Antibody variants against an ASCH domain-containing protein

The target is an ASCH domain-containing protein from Pseudomonadota: MSRVFSIIGGNDIAIKPDENAIDRFWDEANAALPDLRADHQVRWIGLDEETTLEIIAYIRSGEKSATYTVPWINANYGWPDGSPGLPIILLGFDGLPAIMVETTDVIKINFGDIGSDLSGLDGPPVREITVWRNLHTMYWNEILGRFGRECSPDMPVLVEKFKPVFPL

The starting binder is an antibody Fv: VH: EVQLVQSGAEVKKPGSSVKVSCKASGGTFNIGAMSWVRQAPGQGLEWMGGIIIGFGTTNYAQKFQGRVTITADESTSTAYMELSSLRSEDTAVYYCARIQFGPYYIKISWGQGTLVTVSS VL: NFMLTQPHSVSESPGKTVTISCTRSSGKIGGILLYWYQQRPGSAPTTVIYRGSKRPSGVPDRFSGSIDSSSNSASLTISGLKTEDEADYYCQSFDLTNPRLVFGGGTKLTVL

Predicted complex (target, then binder):
Amino acid sequence: MSRVFSIIGGNDIAIKPDENAIDRFWDEANAALPDLRADHQVRWIGLDEETTLEIIAYIRSGEKSATYTVPWINANYGWPDGSPGLPIILLGFDGLPAIMVETTDVIKINFGDIGSDLSGLDGPPVREITVWRNLHTMYWNEILGRFGRECSPDMPVLVEKFKPVFPL
Amino acid sequence: EVQLVQSGAEVKKPGSSVKVSCKASGGTFNIGAMSWVRQAPGQGLEWMGGIIIGFGTTNYAQKFQGRVTITADESTSTAYMELSSLRSEDTAVYYCARIQFGPYYIKISWGQGTLVTVSS
Amino acid sequence: NFMLTQPHSVSESPGKTVTISCTRSSGKIGGILLYWYQQRPGSAPTTVIYRGSKRPSGVPDRFSGSIDSSSNSASLTISGLKTEDEADYYCQSFDLTNPRLVFGGGTKLTVL
Repeated sequence: MSRVFSIIGGNDIAIKPDENAIDRFWDEANAALPDLRADHQVRWIGLDEETTLEIIAYIRSGEKSATYTVPWINANYGWPDGSPGLPIILLGFDGLPAIMVETTDVIKINFGDIGSDLSGLDGPPVREITVWRNLHTMYWNEILGRFGRECSPDMPVLVEKFKPVFPL
Repeated sequence: EVQLVQSGAEVKKPGSSVKVSCKASGGTFNIGAMSWVRQAPGQGLEWMGGIIIGFGTTNYAQKFQGRVTITADESTSTAYMELSSLRSEDTAVYYCARIQFGPYYIKISWGQGTLVTVSS
Repeated sequence: NFMLTQPHSVSESPGKTVTISCTRSSGKIGGILLYWYQQRPGSAPTTVIYRGSKRPSGVPDRFSGSIDSSSNSASLTISGLKTEDEADYYCQSFDLTNPRLVFGGGTKLTVL
């Protein structure tokens, strides 16, 4: 079973996650932050090296403070939904751990009901609700189409709010 | 990085058909879309149509509806554009473009172009 | 449905700066959806700006792209003009509602 609970937009990465580096990173995080939950997730973010670096930079600066996931996608791959307090290790495009975030809140909402207040938690280039909605429609349809679903206004979305926590 | 290699130039007679291929390498073929764009001599770039590769869903520009067929073969990582009932004004360079969508990103990769000449 | 409108031609002297506009007729112009291509005579188009303002590797930093929300337009700016910049320039965007590529009509840049 894959340890990584996300895919990269049709998953064209040749690089495998470095499991030993991830384990060392997790051990270092626990040493620095002894009150972490025992469980955690590991996820890709972005579609390629450029977008991965850009998104991680926004997370590090606090300019991106939420990610958005789809319960239908999670269920198809057997991934647990995110929950408050969950530590999440985000991978660089090289398969090495880059940053850990901690989920602070999870809002379940229909795709069509997401407005500027929630899209505004995303990074600067995509915050405007029309841009956010159109890109996510296309992006999620690439994934959902693999198992016969379609992004629609009634599709549930999890708005997973977070803060960067490690490295300090 | 995705690379797109198109089939070679063709000379066709009016009334015939042409089928141009576009082979993708260096990436995953079964995601995103493949578009086809042409440029006639001295003219601008003109979108012809595209296919959402994973769904097989096609969308064609009205000008080409009924004459163009776009397909994809995931097993060979190749997309095709077939244009029928060729006329002299169909003389153009035909380009494929691979499009990948993400929450921060639309990536376009272009093929090298295929010259199709329609003459008697 | 929208169109992208460019001036038919622009001209400027070597060493000077030129700006080529690209105006979207309806709906908000989204910078991350906006591309610019250069096409020299007899050659295939090549990307000079992507995502509104980014330069691919190998494109000189005298090429820049920007978005003006108030006029709903994009601009390609070329500073320090060289004779080799003489080409046709196309803007391009995406219609995500009716999925298709949308091209501007092209601008012929003359360097005199």

Binder residues carry HC for heavy chain or LC for light chain, and residues without a prefix belong to the target. Numbering runs sequentially along each chain rather than following an antibody scheme. Every structure here is predicted, and every change in binding is computed rather than measured.

The site includes a helical stretch bearing L135, M138, Y139, E142 and G145, and another bearing the acidic E50 and E54 alongside T51 and I55. Loops contribute L47, D122 and V126. We compare each variant with the template, the best design so far, beginning with the starting Fv.

What happens when HC I31Q puts a polar amide into CDR-H1? Predicted binding stays about the same, so the template stands. Isoleucine rests against G9, G10 and R146, whereas glutamine only grazes these and nearby residues. That packing may be dispensable, or a new salt bridge from LC K28 to E128 may help offset its loss.

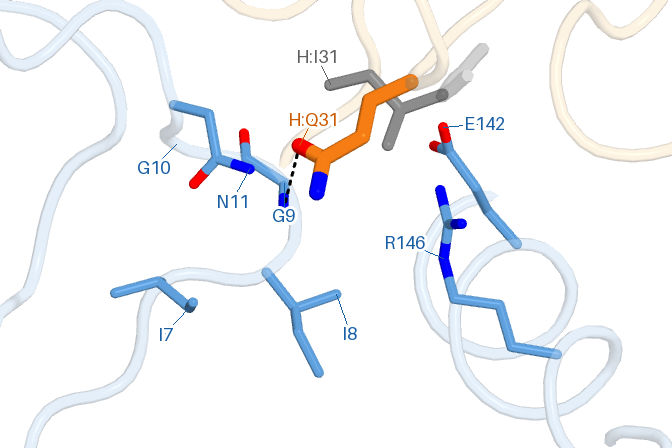
HC I31Q near target G9, G10, E142 and R146, with the old side chain gray, the new one orange and target residues blue. In every panel, a dashed line is a polar contact in that particular model; the text follows the consensus of the predictions, so the two can differ.

How does CDR-H3 take HC G102T, which gives a glycine a branched side chain? The mutation is predicted to be neutral and is not kept. Threonine packs against L47, which glycine only brushes, but packing disappears elsewhere, including between HC Y104 and D122. The gains and losses may cancel.

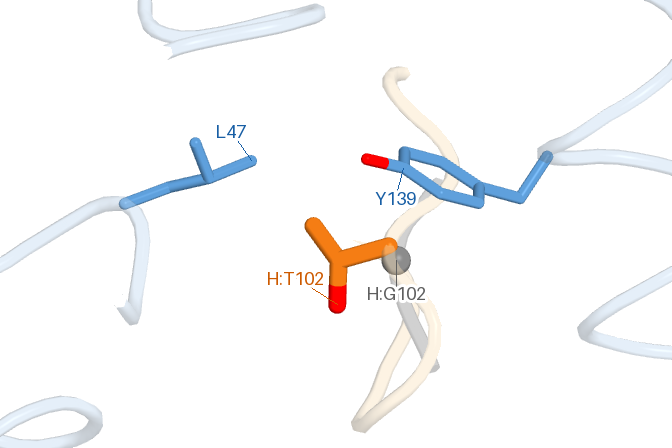
HC G102T beside target L47 and Y139.

What about adding a small hydroxyl group to CDR-H1 with HC G27S? Modelled binding is essentially unchanged, and glycine stays. Either residue makes only glancing contact with D12, so the interface has little to distinguish them by.

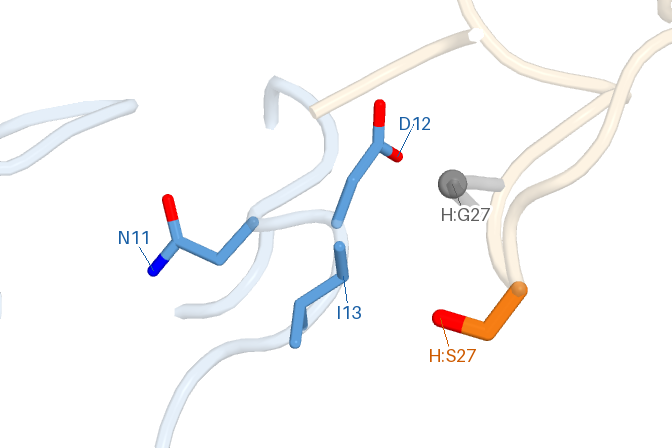
HC G27S near target N11, D12 and I13, with the old binder laid onto the new pose.

Does LC L96M, trading a branched hydrophobic side chain for a flexible one, matter in CDR-L3? It makes no real difference to predicted binding, and we keep leucine. Leucine lies against N134, L135 and M138, while methionine retains only N134, and HC I106 also loses its packing on L135. These contacts do not explain why the variant holds level.

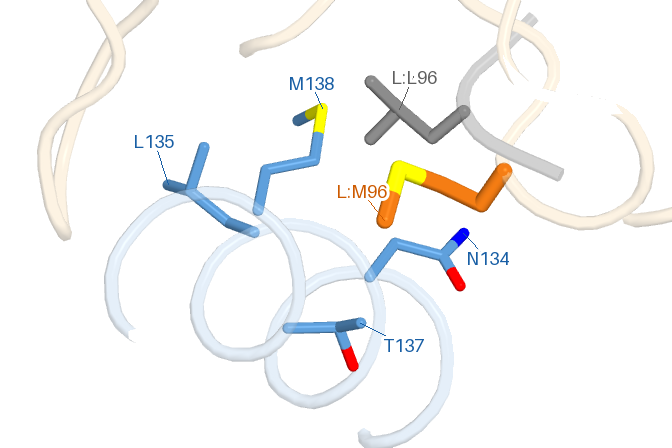
LC L96M beside target N134, L135 and M138.

What would you expect from HC G54V in CDR-H2? This variant is predicted to improve binding and becomes the template. Glycine has no consistent contact with the target, but valine settles against G145, and the neighboring HC F55 gains packing on E150. A glycine in a helix leaves the backbone exposed, and a compact hydrophobic side chain plausibly covers that shallow spot well.

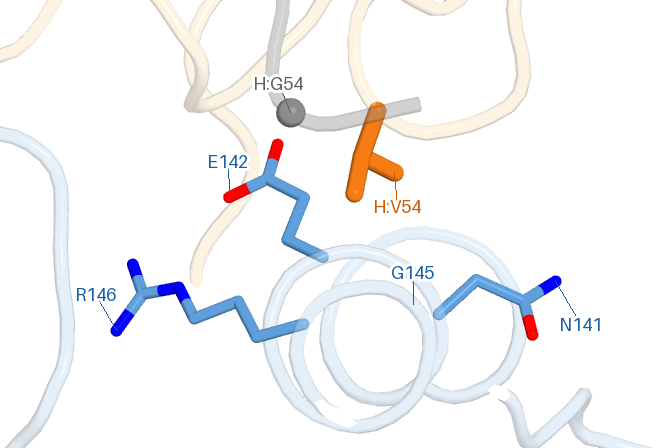
HC G54V beside target N141, E142, G145 and R146.

Suppose HC F101L replaces an aromatic ring in CDR-H3 with an aliphatic group: what follows? The mutation is predicted to impair binding, so phenylalanine remains. Leucine still meets M138 and E142, but the hydrogen bond from this position's backbone to E142 is gone. The contacts of HC V54 with G145 and HC F55 with E150 vanish too, despite some gains elsewhere. The broad ring may help seat the heavy chain along this helix.

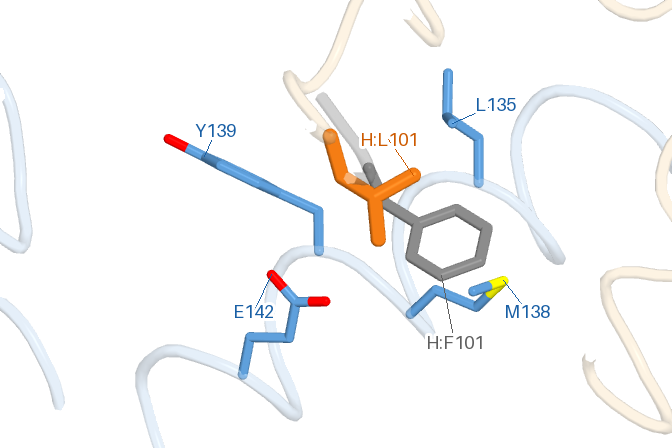
HC F101L among target L135, M138, Y139 and E142.

What does a positive charge do one position earlier, in HC Q100R? Computed binding hardly moves, and the template is unchanged. Glutamine skims G10, N11, L47 and E142, and arginine skims only E142. An acid is close by, yet no salt bridge forms, which may be why the charge adds nothing.

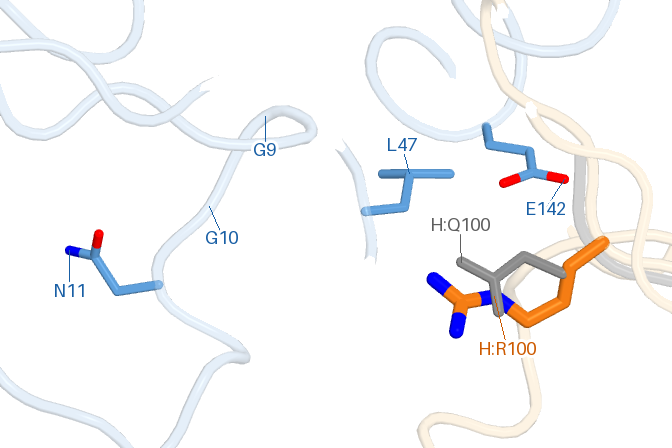
HC Q100R near target G10, N11, L47 and E142.

How does CDR-H1 respond to the extra methyl group of HC G32A? Binding is predicted to stay level, and alanine is not carried forward. The glycine backbone hydrogen-bonds to E142, whereas alanine makes only light contact, and HC I31 stops packing against E142 and R146. The contacts alone do not account for this tolerance.

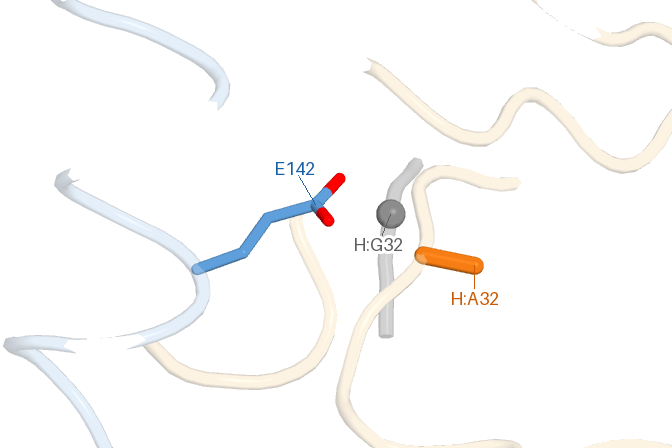
HC G32A beside target E142.

And if the same position takes a much larger residue, in HC G32Y? Again the prediction is for similar binding, so glycine stays. Tyrosine packs against E142 and hydrogen-bonds to that residue's backbone, replacing the bond made by glycine. Taken with alanine, this suggests that side-chain size matters little here.

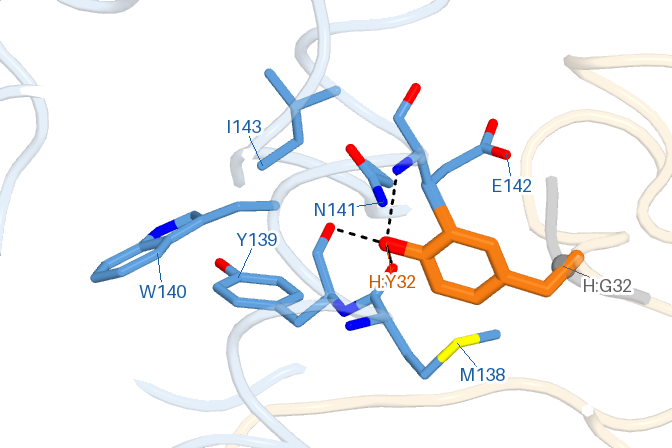
HC G32Y beside target M138 through I143, including E142.

What comes of exchanging one basic residue for another in CDR-L2, with LC K54R? The exchange leaves predicted binding about where it is and is set aside. Lysine and arginine both form salt bridges with E50 and E54, so either seems to suit this acidic patch.

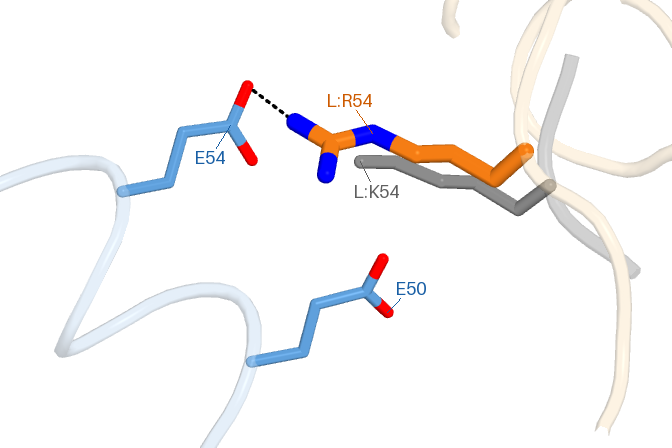
LC K54R facing target E50 and E54.

Back in CDR-H1, how does HC I31P fare? Proline is predicted to improve binding, and it joins HC V54 in the template. Isoleucine here packs against G9, E142 and R146, while proline keeps only E142, so added contact cannot be the reason. Proline restricts the backbone and may hold the loop in a useful shape. That would also fit the neutral result for glutamine, which sheds packing without adding rigidity.

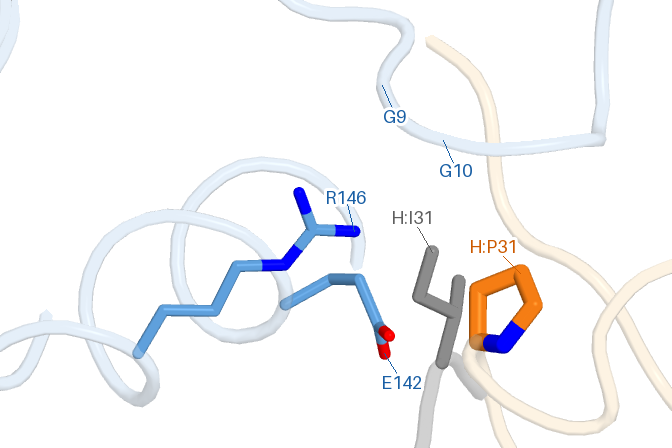
HC I31P near target G9, G10, E142 and R146.

What does LC K54R do on this new template? It is predicted to have little effect, and lysine is retained. Lysine now pairs only with E54, while arginine reaches both E50 and E54. The added salt bridge may be worth little because LC R51 can already pair with E50.

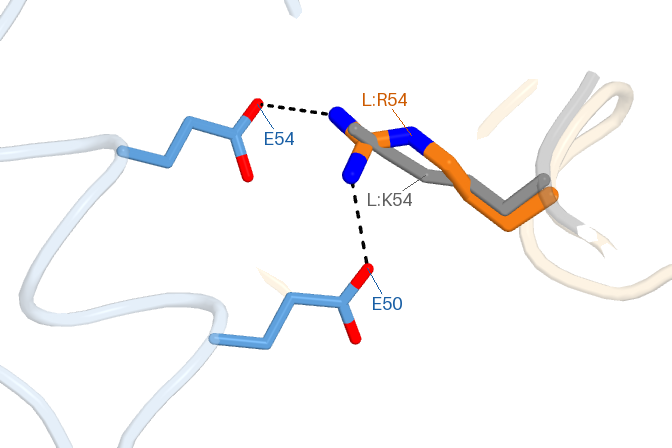
LC K54R on the updated template, with target E50 and E54.

What if LC N98D brings a negative charge into CDR-L3? Expected binding is much the same, and the template keeps asparagine. Neither residue touches the target consistently, which probably explains the indifference. HC Y104 picks up packing on T51 without evident benefit.

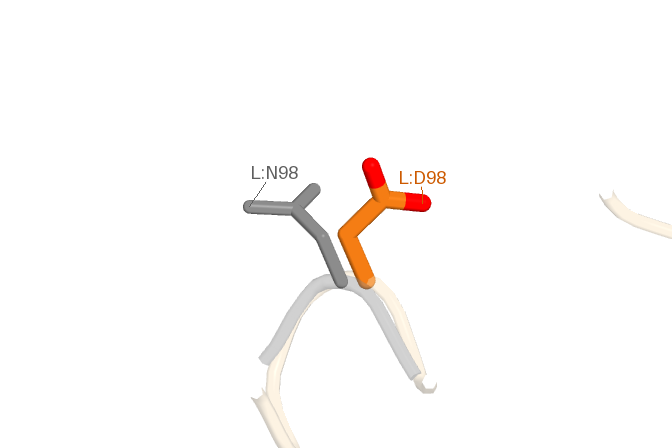
LC N98D, with no target residue close enough to be drawn.

Where does HC Y105T, a large ring exchanged for a small branched residue in CDR-H3, leave us? It is predicted to improve binding, and this variant takes over as the template. Threonine packs against L47 and T51 just as tyrosine does. Around it, HC F29 gains contact with L47 and HC F101 with Y139, while HC P103 loses H136. The smaller residue may let the neighboring side chains settle more closely onto the target.

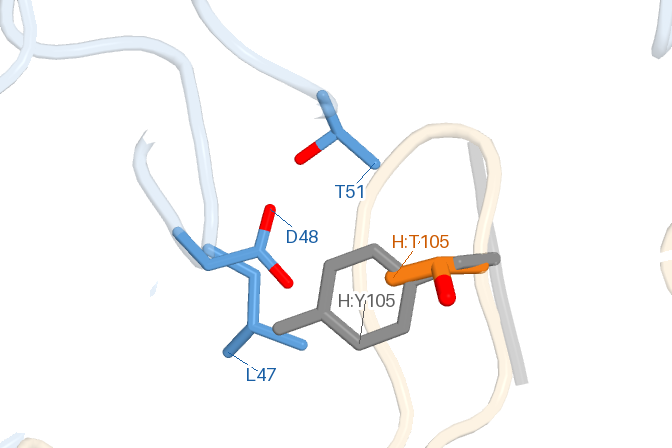
HC Y105T beside target L47, D48 and T51.

How does a similar exchange play out nearby, with HC F101T? Here the mutation is predicted to impair binding and is dropped. Threonine keeps phenylalanine's contacts with M138 and Y139, adds L135, and hydrogen-bonds to E142 through both backbone and side chain. However, HC F29 leaves L47, and HC G32 loses its backbone bond to E142. Since leucine also falls short, the aromatic ring probably supplies a fit that new hydrogen bonds cannot replace.

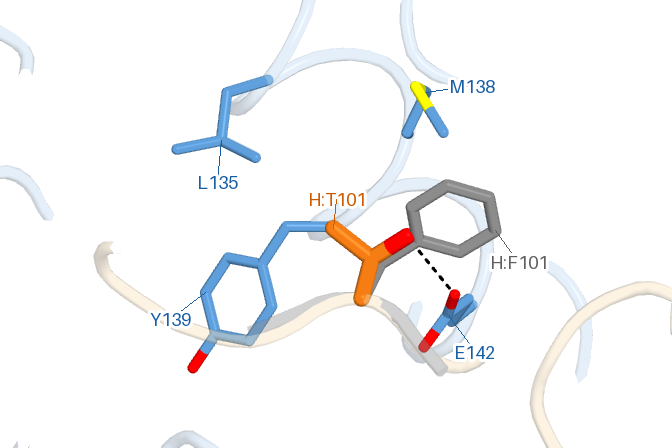
HC F101T among target L135, M138, Y139 and E142.

What happens when HC I106L moves a side-chain branch in CDR-H3 without changing its size? This variant is predicted to impair binding, so the template keeps isoleucine. Isoleucine rests on L135, whereas leucine finds no steady contact. HC F29 also loses L47, and new packing by LC L96 and LC P99 apparently does not compensate. Branching next to the backbone may position both the side chain and its loop.

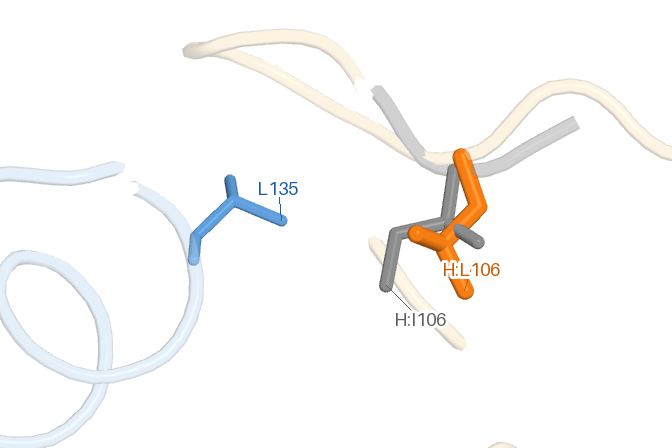
HC I106L beside target L135.

The best design overall carries HC I31P, HC G54V and HC Y105T. Together they are predicted to improve binding greatly over the starting Fv, and the interface is modelled with confidence.

Its sequence is: VH: EVQLVQSGAEVKKPGSSVKVSCKASGGTFNPGAMSWVRQAPGQGLEWMGGIIIVFGTTNYAQKFQGRVTITADESTSTAYMELSSLRSEDTAVYYCARIQFGPYTIKISWGQGTLVTVSS VL: NFMLTQPHSVSESPGKTVTISCTRSSGKIGGILLYWYQQRPGSAPTTVIYRGSKRPSGVPDRFSGSIDSSSNSASLTISGLKTEDEADYYCQSFDLTNPRLVFGGGTKLTVL

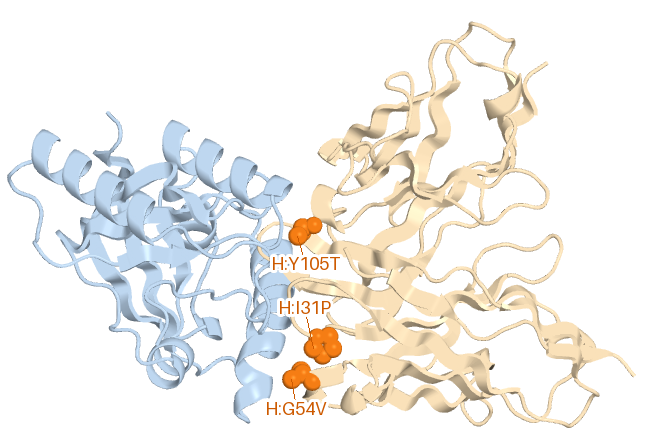
The whole final complex, with the target pale blue, the binder pale orange and the side chains that differ from the start as orange spheres.

So what does this target want from a binder? The predictions favor a largely hydrophobic CDR-H3, with aromatic HC F101 against M138 and Y139, beta-branched HC I106 on L135, and compact HC T105 against L47 and T51. HC P103 meets I8 and Y139, and HC Y104 lies among I55, Y58 and V126 while hydrogen-bonding to D122, although no variant tests either position. Around this core, the predictions prefer a small hydrophobic residue at HC 54 to cover G145, and proline at HC 31.

Basic side chains meet the target's acids in the modelled complex: LC R51 pairs with E50 and E54, LC K54 with E54, and HC K107 with D48. Arginine serves about as well as lysine at LC 54, and new charges at HC 100 or LC 98 bring no predicted gain. What the predictions advise against is giving up the ring at HC 101 or moving the branch at HC 106, even when the mutation looks conservative.